# Shaping a nanobody against a polysaccharide deacetylase

The target is a polysaccharide deacetylase from Actinomycetota: MTWLDPVRAALDAAADPCPVFFRDDDAGWADDRLFALLDVFDRYAVAVDVAVIPAELHPGLVTALRARLTDCVRVHQHGYAHLNHESSGRKHEFGRSRDARAQARDVAAGGARMRDAFDERCDPVFTPPWNRCTADTADVLLVEGFRVLSRDSTAPPVQRPGLTEVPVTVDWFGRQHGQRWTRAELAARIAAAVAAPEPVGLMLHHAVTDEHELAAIEQVVALLARHPAVRRASILELAG

The starting binder is a nanobody (VHH): EVQLVESGGGLVQAGGSLRLSCVASGIDLDDNRMAWYRQPPGNERDWVATIFGDFTQYADSVKGRFTVSRDNAKNTLYLQMNSLEPEDTATYYCWDKDSGIWGQGTLVTVSS

This is the structural model for those sequences.
């Protein structure tokens, strides 16, 4: 409440509607925490895009998640197995260490698992693990029928006709010098994103969201659900 | 190359304690999603605990008795196991979820 005063002030000052979306990464792990997070979004009728690790799907999760799909709760592909293939540097599942053929195999295998689980209720959105991929990845995504690539705002654009990019702009679990942001620092980051011209995308990770973090997320969701300056949207809606 | 080497397993009586270690090379434990799993005799591997940055999570069966921690200077992951029960008997594995690499395992036997 009071820790969100900077966010409320930025929204009050907004001249135009502020588009906001939430992306929760790594579905396939920590199912109970996933569903606890989804209950918050359902309660407030606020959209959340769930990036699902295809190789982590199992029948129990598929059944439970299918029952939760709504206009507010949407799913899309999160890589394949969430494995890092780089020997050094920034982690990538779809990096320069593997050629386009190897990447295509994983994107397609993941796509098949997503279609088996969710059929046409899976958005044509791709989130690569660690928010990074290559130009080869973008070309593979187009061939495989994806229309939207969602990484973070620090990733250089891949700029492919037919592939729209909708990046997250605030990492809920962001760090500076190895330290998590305080609530005040997080609120300042969200407020800065509200003041910027781009849509506000909050990146969440349910698997590491304990009850304290969930309560704080609920406060943000509640604020955004009520504030008249907010235009809530899914990734696909923002892509147009 | 990524290597994970567990140690600290052994025979202990019920109610006792053990601390397992997992020494990592080829990765920075602070940057990786790390987990402990265990494989009881004749059974599948079961998740025990996860550590990612400052956050930890535990299986219900070990919550309150086991603590996962990390020493970044030694690049070593720990599992402190207290109030051990015979049902905790298993081979314990350190796992780097980001690379998919498992350690060799260390056997823990809890006698009644």
């Amino acid at each position: 409440m009071t820790w969100l005063d900077p966010v409320r002030a930025a929204l009050d000052a907004a001249a135009d509607p502020c588009p906001v979306f939430f992306r929760d990464d790594d579905a396939g792990w920590a199912d109970d925490r996933l569903f606890a997070l989804l209950d918050v979004f359902d309660r407030y009728a606020v959209a959340v895009d769930v990036a699902v690790i295809p190789a982590e799907l199992h029948p129990g999760l598929v059944t439970a998640l299918r029952a939760r799909l709504t206009d507010c709760v949407r799913v899309h592909q999160h890589g394949y197995a969430h494995l890092n293939h780089e020997s050094s540097g920034r982690k990538h599942e779809f990096g320069r260490s593997r050629d386009a053929r190897a990447q295509a195999r994983d994107v397609a295998a993941g796509g098949a698992r997503m279609r088996d689980a969710f059929d046409e209720r899976c958005d044509p959105v791709f989130t690569p693990p660690w928010n990074r991929c290559t130009a080869d990845t973008a070309d593979v995504l187009l061939v495989e029928g994806f229309r939207v690539l969602s990484r973070d705002s620090t990733a250089p654009p891949v700029q492919r006709p037919g592939l729209t990019e909708v990046p997250v702009t605030v990492d809920w679990f962001g760090r500076q010098h190895g330290q998590r942001w305080t609530r005040a620092e997080l609120a300042a980051r969200i407020a800065a994103a509200v003041a910027a011209p781009e849509p506000v995308g909050l990146m969440l990770h349910h698997a590491v969201t304990d009850e304290h973090e969930l309560a704080a997320i609920e406060q943000v969701v509640a604020l955004l659900a009520r504030h008249p300056a907010v235009r809530r949207a899914s990734i696909l809606e923002l892509a147009g | 190359e990524v290597q994970l080497v567990e140690s600290g397993g052994g025979l202990v009586q019920a109610g006792g304690s053990l601390r397992l270690s997992c020494v990592a090379s080829g990765i920075d434990l602070d940057d990786n999603r790390m987990a402990w799993y265990r494989q009881p005799p004749g059974n599948e591997r079961d998740w025990v605990a996860t550590i990612f940055g400052d956050f930890t999570q535990y299986a219900d069966s070990v919550k309150g008795r086991f603590t996962v921690s990390r020493d970044n200077a030694k690049n070593t992951l720990y599992l402190q196991m207290n109030s051990l029960e015979p049902e905790d008997t298993a081979t314990y594995y350190c796992w780097d979820k980001d690379s998919g690499i498992w350690g060799q395992g260390t056997l823990v036997t809890v006698s009644s």

The site consists mostly of target loops, with a few helix residues. It mixes nonpolar side chains, such as Trp29, Trp130 and Val208, with charged ones, such as Glu56 and Lys91. All three of the nanobody's binding loops, CDR1, CDR2 and CDR3, reach it.

Residues are numbered sequentially along each chain, not by an antibody scheme. Every structure and binding effect described here is computed, not measured.

## Polar contacts in CDR2 and CDR3

What happens when p.Asp54Asn removes a negative charge from the binder's CDR2? Predicted affinity rises over the starting design, and this candidate becomes the best design so far. Asp54 only grazes target Arg175 and Arg180, whereas Asn54 hydrogen-bonds to target Arg33 and Asp210. Binder Phe52 also gains contact with target Ala207. An amide can both donate and accept hydrogen bonds, which probably suits neighbours of opposite charge.

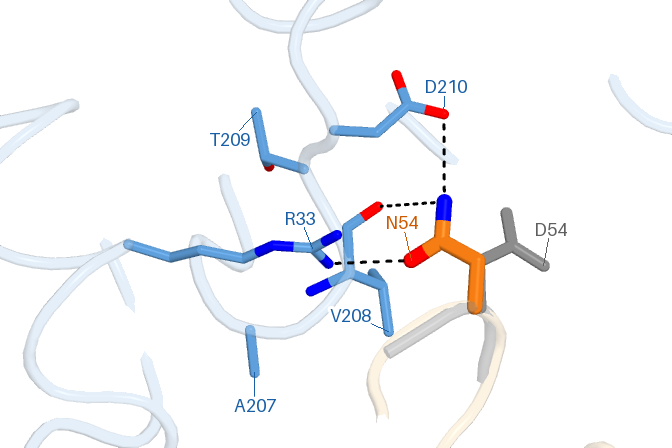
The p.Asp54Asn substitution, with the old binder laid onto the new pose, shows the old side chain in gray, the new in orange and target Arg33, Val208 and Asp210 in blue. The close-ups each come from a single predicted structure, whose polar contacts are dashed; the description keeps to bonds found in a majority of the models.

What does an amide do in CDR3, through p.Ser99Asn? By the model, this candidate is more likely to bind, and the substitution is kept. Ser99 hardly reaches target Asn84, but Asn99 hydrogen-bonds to it, plausibly because it is longer. Binder Arg33 also comes to rest against target His82.

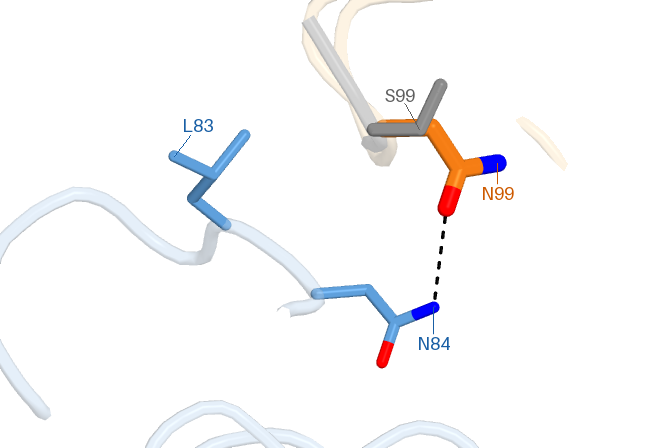
The p.Ser99Asn substitution is shown beside target Leu83 and Asn84.

## The surface around target Trp29 and Val208

How do the aromatic rings of p.Arg33Phe + p.Thr50Tyr + p.Phe55Trp fare? Predicted affinity rises, and all three substitutions carry forward. In CDR1, Phe33 keeps the arginine's contact with target Trp29 but gives up its packing and hydrogen bonds with target His82. In CDR2, Thr50 touches target Trp29, while Tyr50 finds no lasting partner. Trp55 lies against target Ala30 and Arg33, as Phe55 does by this stage. The contacts do not explain the gain, and no single substitution can claim it.

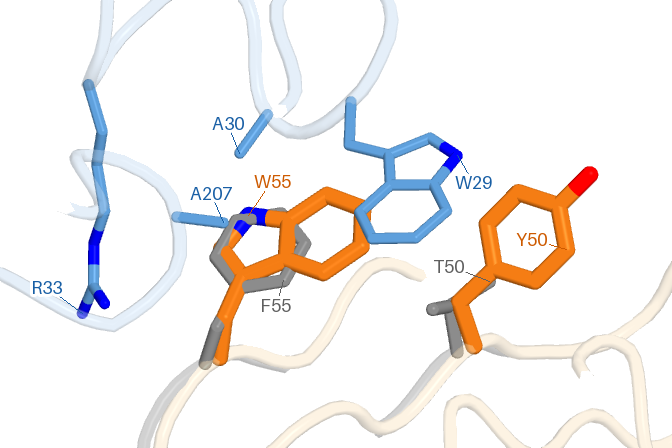
The p.Phe55Trp and p.Thr50Tyr substitutions appear with target Trp29, Ala30, Arg33 and Ala207.

What follows from changing CDR2 and CDR3 together with p.Phe52Met + p.Asn54Thr + p.Asp98Arg? Predicted affinity falls sharply, and the candidate is dropped. In the best design so far, Phe52 lies against target Trp29, Ala207 and Val208, Asn54 links target Arg33 and Asp210, and Asp98 forms a salt bridge with target Lys91. Arg98 might repel that lysine, but the model cannot place this candidate reliably, so its contacts are unknown.

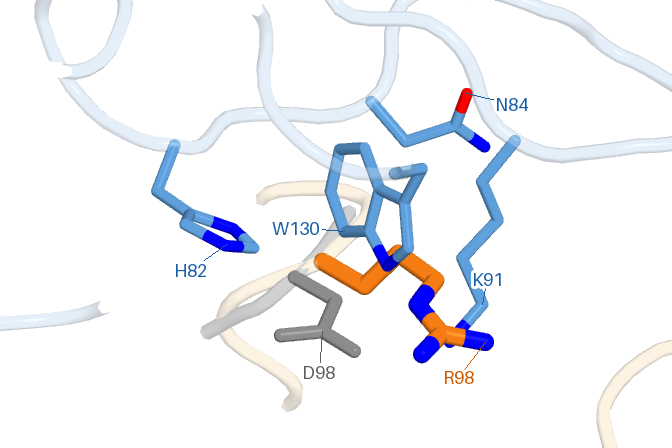
The p.Asp98Arg substitution, laid onto the earlier design's pose, is shown with target Asn84, Lys91 and Trp130.

What if the changes stay within CDR2, as in p.Phe52Tyr + p.Asn54Asp + p.Trp55Tyr? The candidate is far less likely to bind, by the model, and is set aside. Both tyrosines preserve the earlier packing and add hydrogen bonds, Tyr52 to target Asp26 and Tyr55 to target Asp32. Asp54, however, loses the amide's hydrogen bonds and only brushes target Val208. That loss may contribute, and new hydrogen bonds evidently do not guarantee a better prediction.

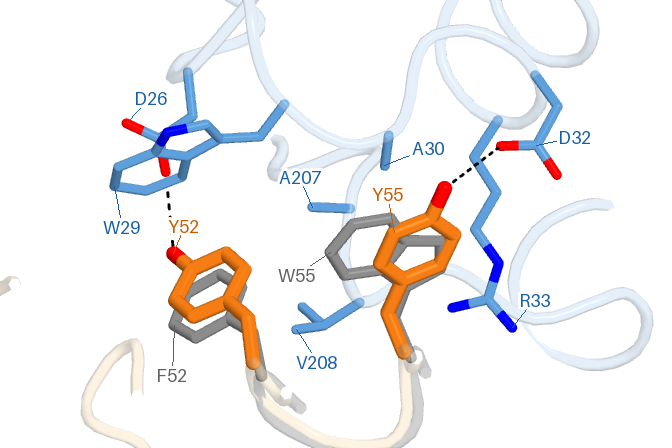
The p.Phe52Tyr and p.Trp55Tyr substitutions are drawn among target Asp26, Trp29, Asp32, Arg33 and Val208.

How does the site take the larger CDR1 and CDR2 side chains of p.Asp30Glu + p.Phe33Trp + p.Asn54Arg? Predicted affinity falls steeply, so none is kept. Beforehand, binder Asp30 pairs with target Arg175, Phe33 rests on target Trp29, and Asn54 bonds to target Arg33 and Asp210. No dependable structure emerges afterwards, leaving crowding or charge repulsion as conjectures.

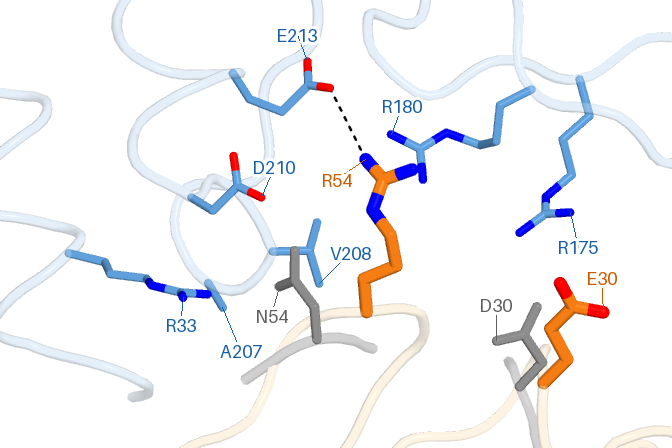
The p.Asn54Arg and p.Asp30Glu substitutions appear with target Arg33, Arg175, Arg180 and Asp210.

## Side chains facing target Lys91, Trp29 and Asp210

What does exchanging an acid for an amide do in CDR3, with p.Asp98Asn? The model makes this candidate less likely to bind, and Asp98 stays. Asn98 retains the backbone-to-backbone hydrogen bond with target Asn84 and the contact with target Trp130, but loses the salt bridge to target Lys91. The charge therefore seems to matter, and a new hydrogen bond from binder Trp55 to target Asp32 does not make up for it.

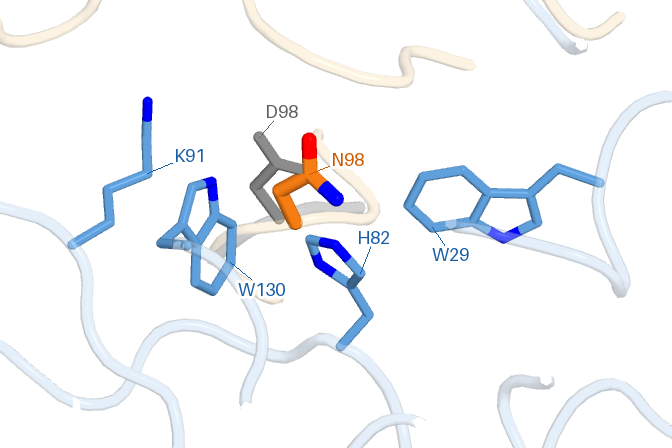
The p.Asp98Asn substitution is shown with target His82, Lys91 and Trp130.

Does adding a hydroxyl in CDR1 through p.Phe33Tyr make a difference? Predicted affinity falls, and Phe33 remains. Both rings lie against target Trp29, so the contacts offer no explanation. One possibility is that the hydroxyl sheds water without gaining a partner.

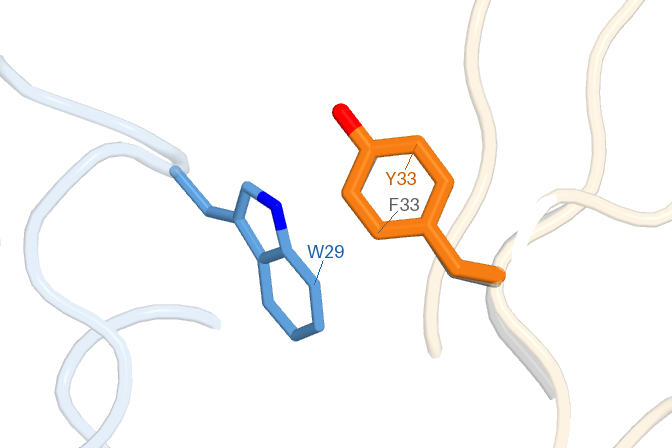
The p.Phe33Tyr substitution is drawn beside target Trp29.

And what of a nonpolar ring in CDR2, from p.Asn54Phe? This brings a large fall in predicted affinity and is discarded. Asn54 rests on target Val208 while bonding to target Arg33 and Asp210. The phenylalanine side chain cannot form those bonds and scarcely meets Val208, suggesting that polar fit counts for more than bulk here.

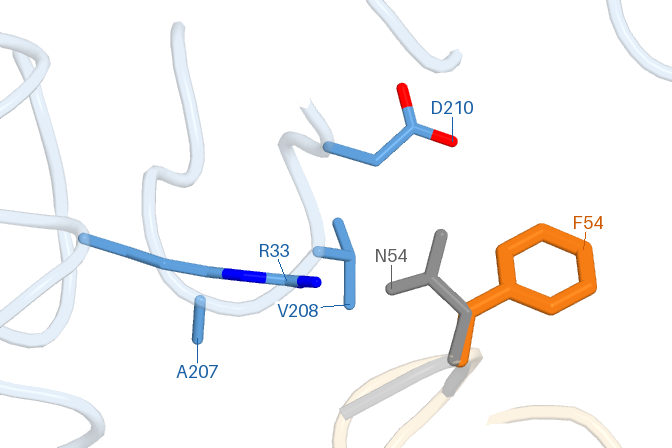
The p.Asn54Phe substitution appears with target Arg33, Ala207, Val208 and Asp210.

Where does p.Asp31Tyr + p.Asn54Glu + p.Asp98Tyr, with one substitution in each loop, lead? By the model, binding becomes much less likely, and the best design so far stands. In that design, binder Asp31 makes a backbone hydrogen bond to target Lys91, the salt-bridge partner of Asp98. Tyr98 cannot supply that charge, and Glu54 could bring an acid near target Asp210. Both explanations are tentative, because the candidate's placement is uncertain.

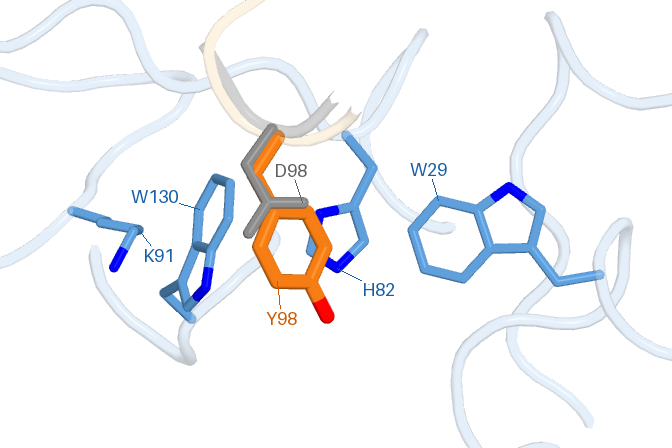
The p.Asp98Tyr substitution is shown among target Trp29, His82, Lys91 and Trp130.

## CDR2 beside target Val208

What comes of giving a CDR2 glycine a side chain, with p.Gly53Val? Predicted affinity is about level, so Gly53 is retained. Valine settles against target Val208, which glycine only skims, and binder Asp31 gains a salt bridge to target Arg175. Meanwhile, binder Asn54 loses its hydrogen bond to target Asp210. The gains and the loss may cancel.

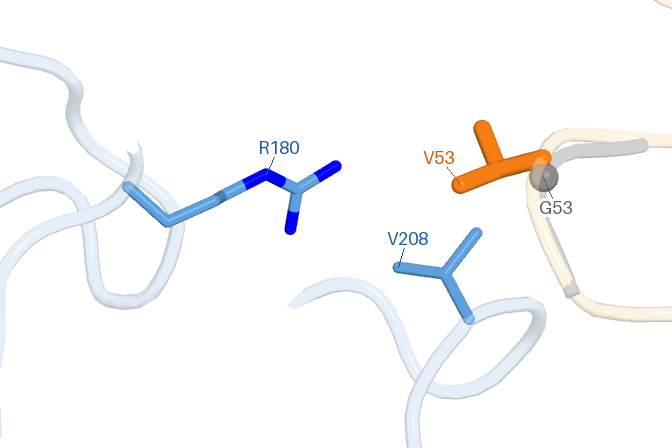
The p.Gly53Val substitution is drawn with target Arg180 and Val208.

How does the same stretch respond to p.Gly53Asn + p.Asn54Arg + p.Trp55Arg? Predicted affinity falls a long way, and the candidate goes no further. It replaces the flexible glycine, the hydrogen-bonding Asn54 and the ring covering target Ala30 and Arg33. Two positive charges near that target arginine could be unfavourable, although there is no trustworthy structure to check.

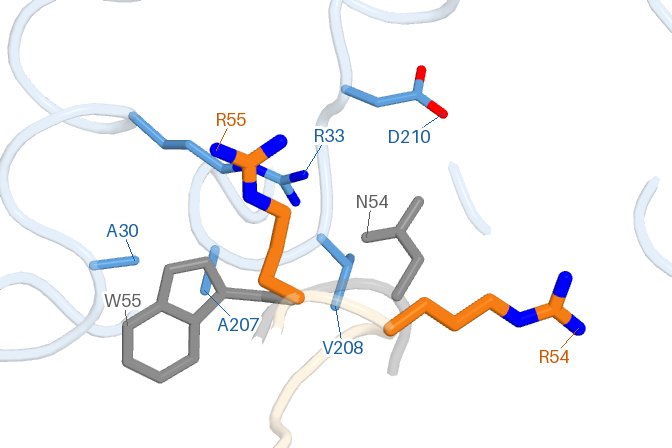
The p.Trp55Arg and p.Asn54Arg substitutions, laid onto the earlier design's pose, appear with target Ala30, Arg33 and Asp210.

What if p.Asn54Asp alone restores the starting residue? The candidate is less likely to bind, by the model, so Asn54 stays. In place of the amide's hydrogen bonds, Asp54 forms a salt bridge with target Arg33 but sits close to the negative target Asp210. Repulsion between the acids probably outweighs the new pairing.

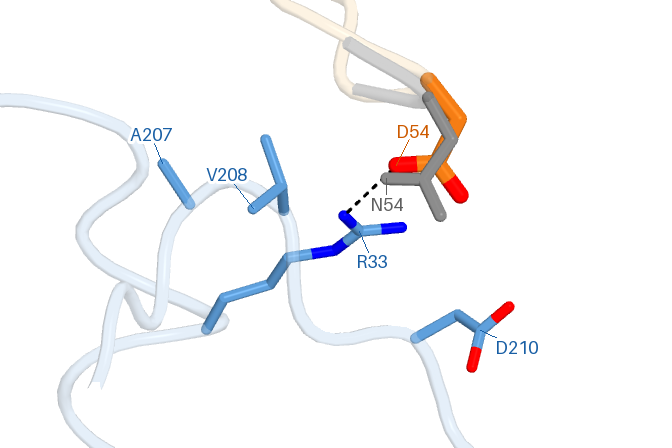
The p.Asn54Asp substitution is shown with target Arg33, Val208 and Asp210.

## CDR3 beside target Glu56

What does reversing a CDR3 charge with p.Lys97Asp do? Predicted affinity falls heavily, and Lys97 is kept. The lysine lies along target Trp29 and forms a salt bridge with target Glu56. A short, negative aspartate would presumably serve neither role, though the model finds no convincing arrangement for this candidate.

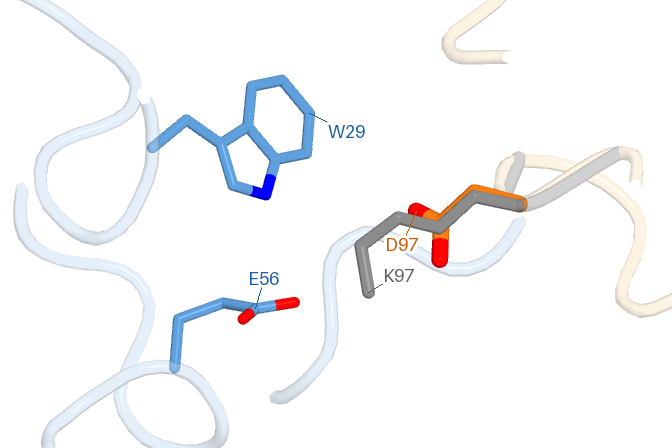
The p.Lys97Asp substitution, laid onto the earlier design's pose, is drawn with target Trp29 and Glu56.

## The whole interface

The best design overall carries p.Arg33Phe + p.Thr50Tyr + p.Asp54Asn + p.Phe55Trp + p.Ser99Asn. By the model, it is far more likely to bind than the starting nanobody, and its interface is predicted with confidence.

Its sequence is: EVQLVESGGGLVQAGGSLRLSCVASGIDLDDNFMAWYRQPPGNERDWVAYIFGNWTQYADSVKGRFTVSRDNAKNTLYLQMNSLEPEDTATYYCWDKDNGIWGQGTLVTVSS

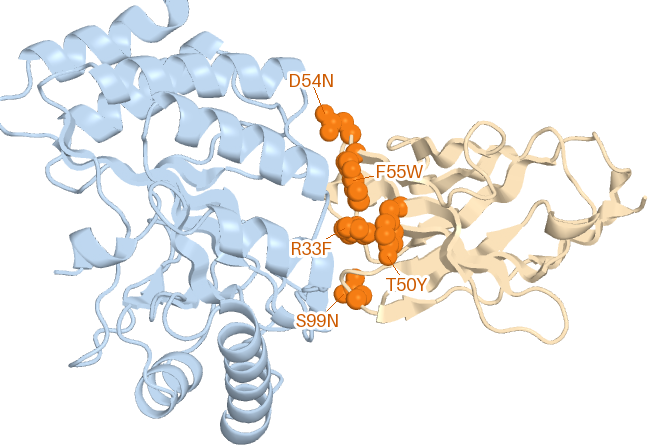
The whole final complex is shown with the target in pale blue, the binder in pale orange and the side chains that differ from the start as orange spheres.

The predictions favor nonpolar packing combined with well-matched polar groups. Binder Phe33 and Phe52 meet target Trp29, Phe52 also covers target Ala207 and Val208, and Trp55 rests on target Ala30 and Arg33. Aromatic rings appear to suit these positions, although no candidate isolates position 52 or 55. In CDR1, Asp30 pairs with target Arg175, while Asp31 and Asn32 hydrogen-bond to target Lys91.

Single substitutions give the clearest guidance. The predictions favor a neutral amide at binder position 54, between target Arg33 and Asp210, and another at 99, beside target Asn84. They also favor a long, positive side chain at 97 for target Trp29 and Glu56, and an acid at 98 for target Lys91. They argue against an acid or a bulky ring at 54, a hydroxyl on the ring at 33, reversing the charge at 97 and neutralizing it at 98.